Engineer: What surface of the target does this antibody Fv cover?

Analyst: A patch of helices, strand and loops on a protein adenylyltransferase, mixing hydrophobic and charged side chains.

Engineer: Here are the sequences, numbered sequentially along each chain rather than by an antibody scheme.

Target: MIFTIEEITKRTIPIAIKHGVNRLCLFGSYARNEASDDSDLDFIMDDGDVTSLIKYMSFVQDLEDEFKCHVDLVSSCSHNKEFLNKIKKDVVIIYER

Starting binder: VH: QVQLQESGPGLVKPSETLSLTCTVSGFIVSLHRWHWVRQAPGKGLEWLGVILPEGLTGYNTPFTSRLTISVDTSKNQFSLKLSSVTAADTAVYYCARITISGNQHWGQGTLVTVSS VL: EIVLTQSPDFQSVTPKEKVTITCRASQSVGEYLHWYQQKPDQSPKLLIKHASELISGIPSRFSGSGSGTDFTLTINSLEAEDAATYYCQQDRSLPYTFGQGTKLEIK

Folding the sequences together gives this model.
């Protein structure tokens, strides 16, 4: 199943609010409109309240339950600044509180 | 092509540290969650732990004091260290990208024997 | 920790027969229960996700059912290539756990 960016945005916002993330963006193949049936959903967040393994996995699990596909969730506080700079041009903002 | 390959010593002495590396091709190691799973000879699968994109780790309860999972982004690798090993730690060790999409990737496994 | 108990531990089976393997969780995992196949000297292979969703490329003779604490893997008309060890696995909560395994052999 391939989701539209509009559909991803609509269904993600309630989950982002529930978990108290400051900002959530989509990146990767979905953000580039290159997704296939096997594509992961790739998100990057400004953490907000998502500050522990348990909270992280809870957020990921809710996203995976919603979309029934694998979710990778990256923090913008990551030490990998080169990666963060590379994806900036392709991100789609989903939610910001 | 995605490939995961375990490497490291096949023999480790009791009380020493077991150290394994998983070399990843086809994925950027810092973007995904990575797992270690082991299997003692003739026994079932045992989940050891996970490392998240940001370096947070979760370990199975018996291993919380002995296990370290880490990432080396420059080599596109993630690693396992298990300290103070005994014969009970003899197993085949797998690195894996475990997904619910069904496109999982597992290493072929490497046997580590703990013996004098 | 959620303990998964499989039954039987071992079964010797005639080709073309129906095989049923059960997995009982010590507390509810909802639908967060998955089935793996492992052939000798190979890494585990995912067969079924979320109790009943067959993975693409897996033969339709495999099916899964259940939710909460009681789950079943069914092989309708066993093939010789199905000789393997089967594991249930939960990812409802950390730590993730596997069942002890069910070994199937061909008579």
């Amino acid at each position: 199943m391939i989701f539209t960016i509009e559909e991803i945005t609509k269904r993600t916002i309630p989950i982002a609010i529930k978990h108290g993330v400051n900002r959530l963006c989509l990146f990767g193949s979905y953000a580039r409109n290159e997704a296939s049936d096997d594509s992961d959903l790739d998100f990057i967040m400004d953490d907000g309240d998502v500050t522990s393994l348990i909270k992280y996995m809870s957020f990921v699990q809710d996203l995976e339950d919603e979309f029934k596909c694998h979710v990778d969730l990256v923090s913008s506080c990551s030490h990998n600044k080169e990666f963060l700079n590379k994806i900036k041009k392709d991100v789609v903002i989903i939610y910001e509180r | 092509q995605v490939q995961l390959q375990e490497s490291g010593p096949g023999l480790v002495k009791p009380s020493e540290t077991l150290s394994l590396t998983c070399t990843v091709s086809g994925f950027i190691v810092s973007l995904h969650r990575w797992h270690w799973v082991r299997q003692a000879p003739g026994k079932g699968l045992e989940w050891l732990g996970v490392i998240l994109p940001e370096g947070l780790t979760g370990y199975n309860t018996p291993f919380t004091s002995r296990l370290t999972i880490s990432v080396d982004t420059s080599k596109n690798q993630f690693s396992l260290k298990l300290s103070s090993v005994t014969a009970a730690d003899t197993a085949v060790y797998y690195c894996a990208r475990i997904t619910i999409s069904g496109n999982q990737h597992w290493g072929q496994g490497t046997l580590v024997t703990v013996s004098s | 920790e959620i303990v998964l108990t499989q039954s039987p531990d071992f079964q010797s089976v005639t080709p073309k027969e129906k095989v049923t393997i059960t997995c009982r969780a010590s507390q509810s995992v909802g639908e967060y229960l998955h089935w793996y196949q492992q052939k000798p000297d190979q890494s585990p292979k995912l067969l079924i996700k979320h109790a009943s969703e067959l993975i693409s490329g897996i033969p339709s003779r495999f099916s899964g059912s259940g939710s909460g604490t009681d789950f079943t893997l069914t092989i309708n008309s066993l093939e010789a290539e199905d000789a393997a060890t089967y594991y249930c696995q939960q990812d409802r909560s950390l730590p993730y756990t596997f069942g002890q395994g069910t070994k199937l052999e061909i008579k």

Analyst: The structures and outcomes we discuss are all computed predictions about the interface, with nothing measured. Each replacement is compared with the incumbent, the best design so far.

Engineer: Give a verdict on heavy-chain L56F: tighter, looser or the same?

Analyst: Looser, by prediction. This CDR-H2 leucine rests against target S52, while the variant has no reliable placement. The ring may be too bulky here.

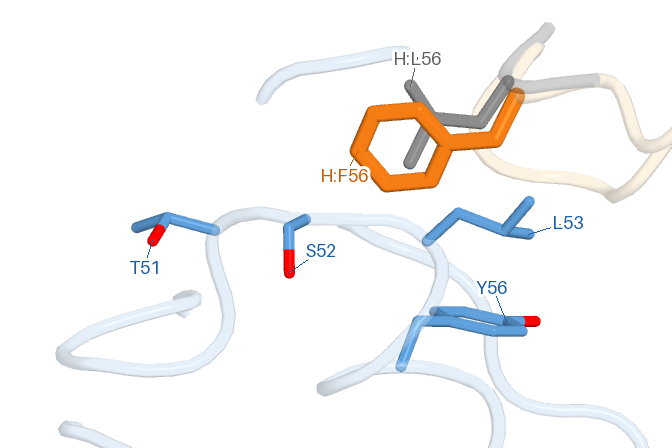
Heavy-chain L56F, old side chain gray and new orange, with target T51, S52, L53 and Y56 in blue. The close-ups each come from a single predicted structure, whose polar contacts are dashed; the discussion ignores those that don't recur across predictions.

Engineer: How does binding shift, if at all, with heavy-chain R97S?

Analyst: Predicted binding shifts sharply downward. The CDR-H3 arginine forms salt bridges with target D40 and D72. Serine leaves the pose uncertain, probably because it has neither the reach nor the charge to pair with them.

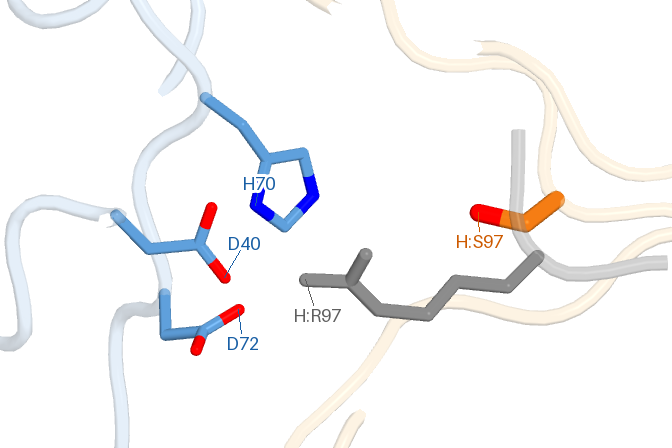
Heavy-chain R97S with target D40, H70 and D72.

Engineer: Does heavy-chain R33F undermine what the incumbent does well?

Analyst: Yes, severely, in the predictions. This CDR-H1 arginine lies against target M57, pairs with E64, and hydrogen-bonds to H70 and the V71 backbone. Phenylalanine cannot supply those polar bonds, which may explain why no dependable pose emerges.

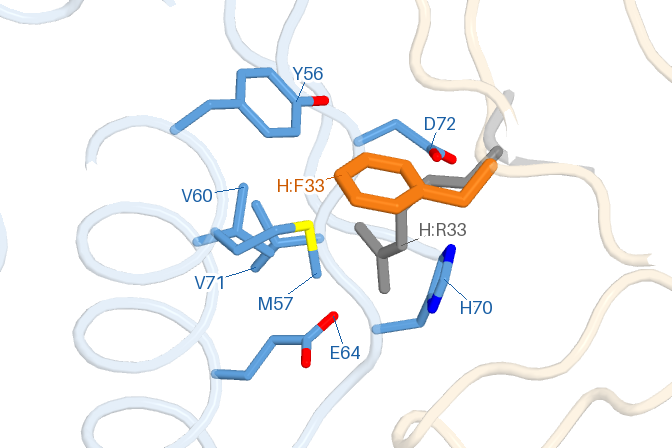
Heavy-chain R33F laid onto the earlier design's pose, with target M57, E64, H70 and V71.

Engineer: Predict the consequence of light-chain Y32R for target engagement.

Analyst: Much stronger engagement is expected, and it becomes the incumbent. The CDR-L1 tyrosine contacts target Q61 and D65, hydrogen-bonding to the latter. Arginine keeps the Q61 contact and forms salt bridges with both E64 and D65. Matching that acidic pair apparently outweighs a lost hydrogen bond between heavy-chain R33 and target H70.

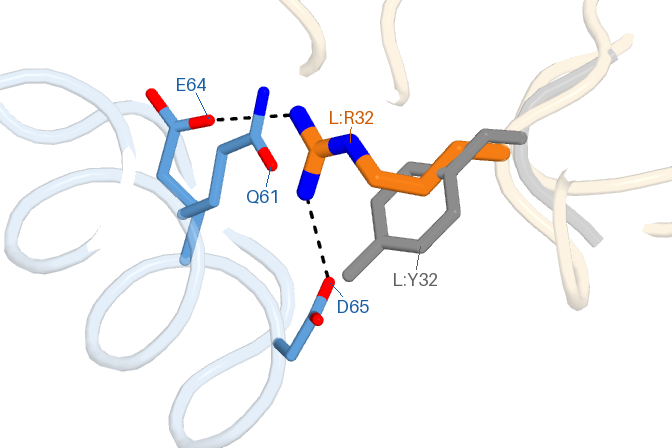
Light-chain Y32R with target Q61, E64 and D65.

Engineer: Does heavy-chain T57A favour binding or disfavour it?

Analyst: It favours predicted binding and is carried forward. Both residues only graze target L53 from CDR-H2, so local contacts don't explain it. The benefit may be indirect: heavy-chain S30 gains packing and a hydrogen bond with target H79, and heavy-chain N103 bonds to the target's D38 backbone.

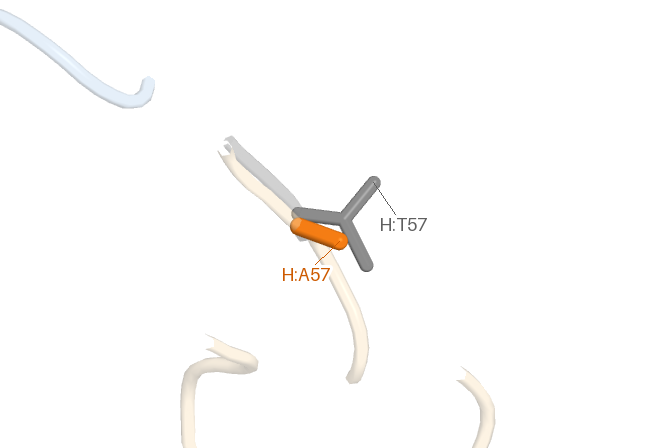
Heavy-chain T57A, with no target residue near enough to draw.

Engineer: Claim: heavy-chain T99A and the incumbent bind about equally. True or false?

Analyst: False; the variant is predicted to bind better, and is kept. Either CDR-H3 residue sits against target H70. Elsewhere, light-chain R32 gains a hydrogen bond to the target's Q61 backbone and light-chain R92 a salt bridge to target D65, while heavy-chain S30 and I100 lose some packing. A smaller side chain may let the light chain settle more favourably.

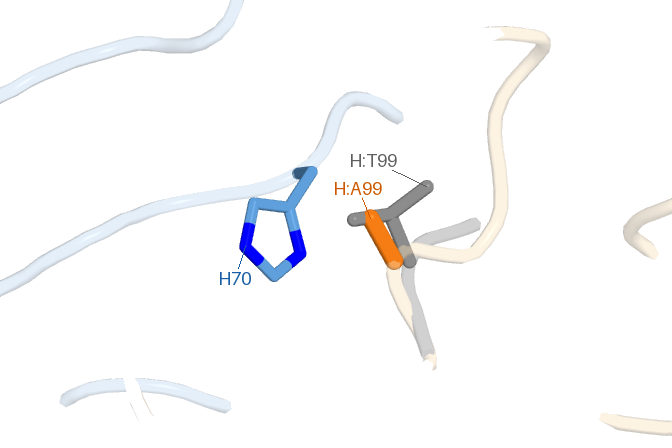
Heavy-chain T99A with target H70.

Engineer: Your verdict on light-chain R92K: tighter, looser or the same?

Analyst: About the same as modelled, so arginine stays. Both use their CDR-L3 backbone to bond to target Q61. Lysine trades the D65 salt bridge for another hydrogen bond to Q61, seemingly an even exchange.

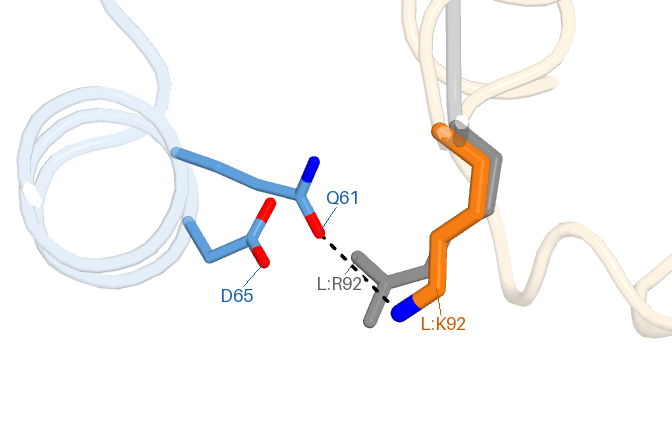
Light-chain R92K with target Q61 and D65.

Engineer: Can you tell me whether binding shifts with heavy-chain L56I?

Analyst: Computed binding hardly shifts, and leucine remains. Isoleucine exchanges packing against target S52 for a glancing contact with L53, and light-chain R92 loses its bridge to target D65. An isomer of leucine may fit where phenylalanine struggles.

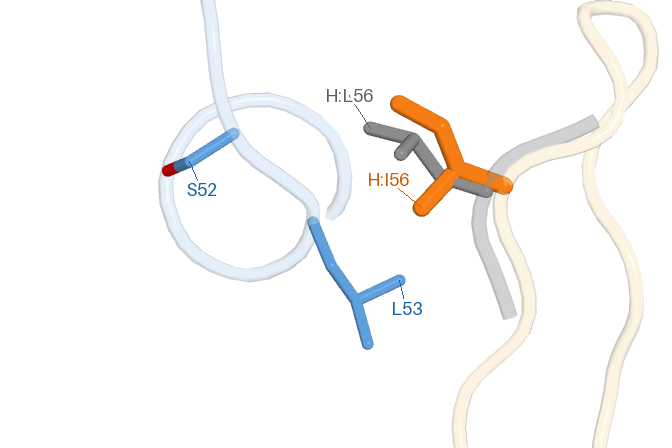
Heavy-chain L56I with target S52 and L53.

Engineer: Does heavy-chain E54S undermine the incumbent's strengths?

Analyst: No, it keeps pace in the predictions, without taking over. The CDR-H2 glutamate leans on target Y56, whereas serine just brushes S78. Neither that packing nor the negative charge appears essential.

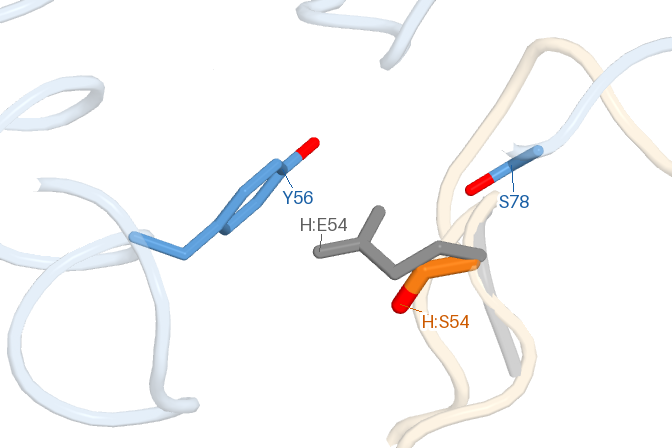
Heavy-chain E54S with target Y56 and S78.

Engineer: What consequence do you predict for heavy-chain A99P?

Analyst: Far weaker engagement is expected, so alanine stays. Proline still meets target H70, and heavy-chain R33 regains its bond there, but both light-chain bonds gained with alanine disappear. Proline's constrained backbone may reshape CDR-H3 and disturb the neighbouring chain.

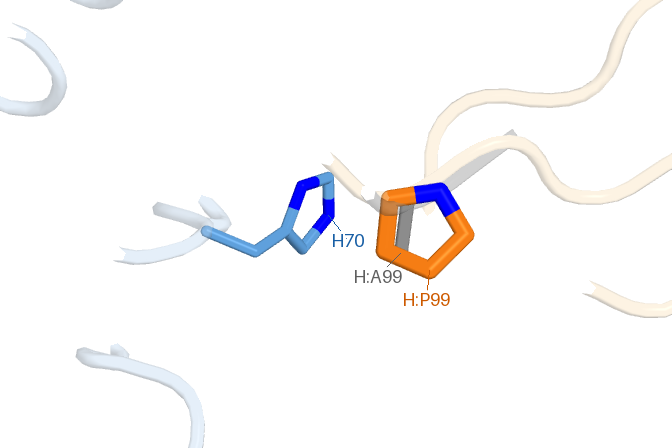
Heavy-chain A99P with target H70.

Engineer: Is binding favoured or disfavoured by heavy-chain N103P?

Analyst: Disfavoured, as computed, and it is dropped. This CDR-H3 asparagine now only skims target D40 and D38; proline makes no consistent contact. Heavy-chain S101 gains packing against target C69, but light-chain R32 loses its bond to the target's Q61 backbone. Again, loop shape may be responsible.

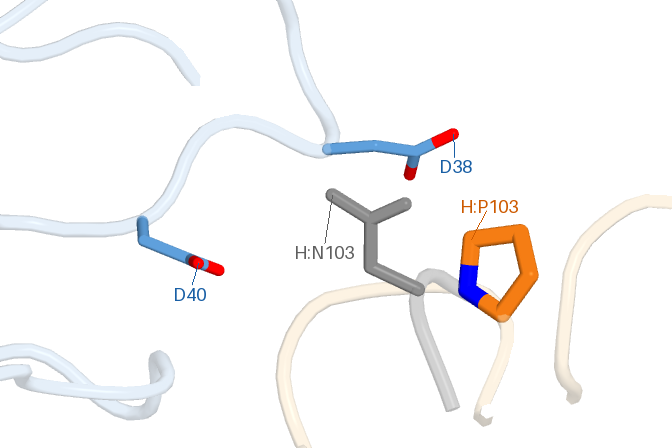
Heavy-chain N103P with target D38 and D40.

Engineer: True or false: light-chain R32Y binds about as well as the incumbent?

Analyst: False; predicted binding is worse, so arginine remains. Tyrosine offers packing and a hydrogen bond to target D65 in place of salt bridges to E64 and D65. The heavy chain gains contacts, yet both rounds at this position suggest that positive charge suits the acidic helix better.

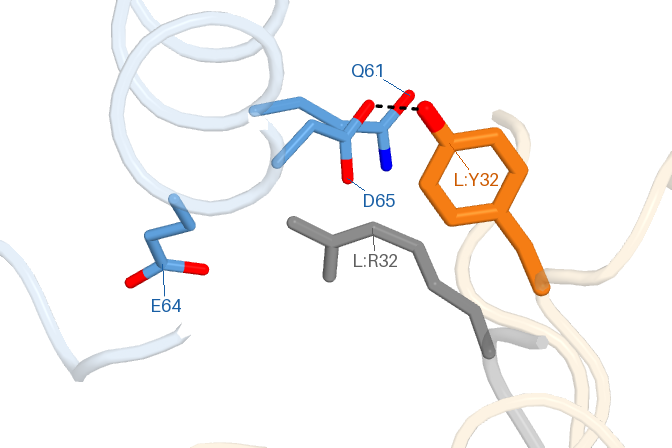
Light-chain R32Y with target Q61, E64 and D65.

Engineer: Tighter, looser or the same with heavy-chain S101M?

Analyst: Looser in the model, so it is set aside. The CDR-H3 serine scarcely reaches target D40, while methionine lies against E64, K68, C69 and H70. However, light-chain R32 loses its salt bridge to target E64. The added packing may displace a more valuable interaction.

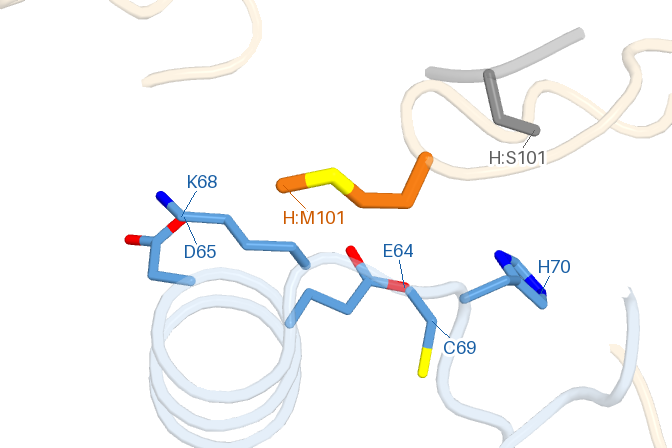
Heavy-chain S101M, the old binder laid onto the new pose, with target E64, D65, K68, C69 and H70.

Engineer: How, if at all, does heavy-chain I98L shift binding?

Analyst: No real shift is predicted, and the incumbent stands. Isoleucine grazes target H70 and leucine has no lasting contact, though heavy-chain N103 bonds to the target's D38 backbone. This CDR-H3 side chain seems to contribute little directly.

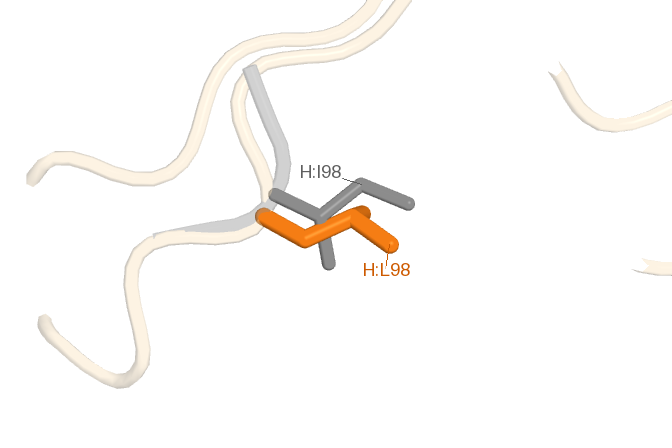
Heavy-chain I98L, with no target residue close enough to show.

Engineer: Does heavy-chain R33S undermine what the incumbent does well?

Analyst: Yes, predicted binding falls steeply, so arginine stays. It holds target M57, E64 and the V71 backbone, whereas the serine variant cannot be placed reliably. With both a large ring and a small polar group faring badly, the position likely needs arginine's reach and charge.

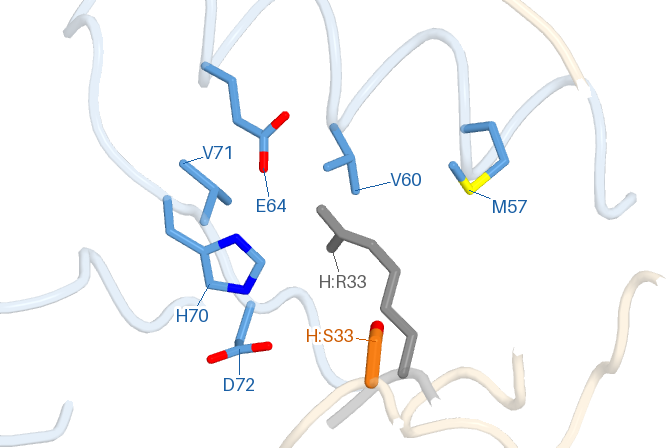
Heavy-chain R33S with target M57, E64 and V71.

Engineer: Predict what light-chain Y96L does to engagement.

Analyst: Little change is expected, and tyrosine is retained. It lightly touches target M57 from CDR-L3, and leucine makes no stable contact, so there is probably little to lose.

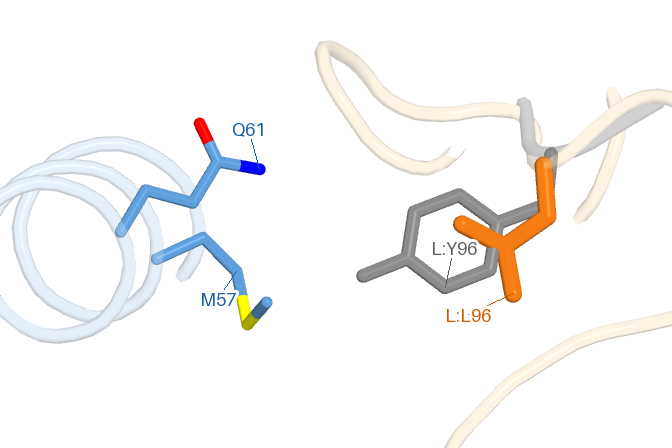
Light-chain Y96L with target M57 and Q61.

Engineer: Which design is best overall?

Analyst: The one with heavy-chain T57A/T99A and light-chain Y32R. Its predicted binding is far better than the start's, and its interface is modelled with confidence.

Its sequence: VH: QVQLQESGPGLVKPSETLSLTCTVSGFIVSLHRWHWVRQAPGKGLEWLGVILPEGLAGYNTPFTSRLTISVDTSKNQFSLKLSSVTAADTAVYYCARIAISGNQHWGQGTLVTVSS VL: EIVLTQSPDFQSVTPKEKVTITCRASQSVGERLHWYQQKPDQSPKLLIKHASELISGIPSRFSGSGSGTDFTLTINSLEAEDAATYYCQQDRSLPYTFGQGTKLEIK

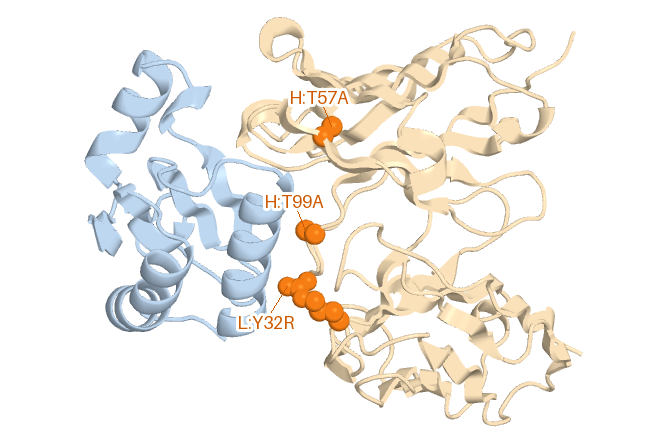
The final complex, target pale blue and binder pale orange, with side chains that differ from the start as orange spheres.

Engineer: What does this target want from a binder?

Analyst: The predictions favour arginines facing its acidic groups: heavy-chain R97 at target D40 and D72, heavy-chain R33 at target E64, and light-chain R32 at target E64 and D65. Around them, heavy-chain L31, L52 and P53 and light-chain L94 cover target L53, Y56, V74 and F83, though no round tests those binder residues.

They also favour alanine over threonine at heavy-chain 57 and 99, and leucine or isoleucine over phenylalanine at heavy-chain 56. Heavy-chain 54 and 98 and light-chain 92 and 96 tolerate the replacements tried. They argue against removing the three anchoring arginines, placing proline at heavy-chain 99 or 103, or putting methionine at heavy-chain 101, where extra contact comes with a lost salt bridge.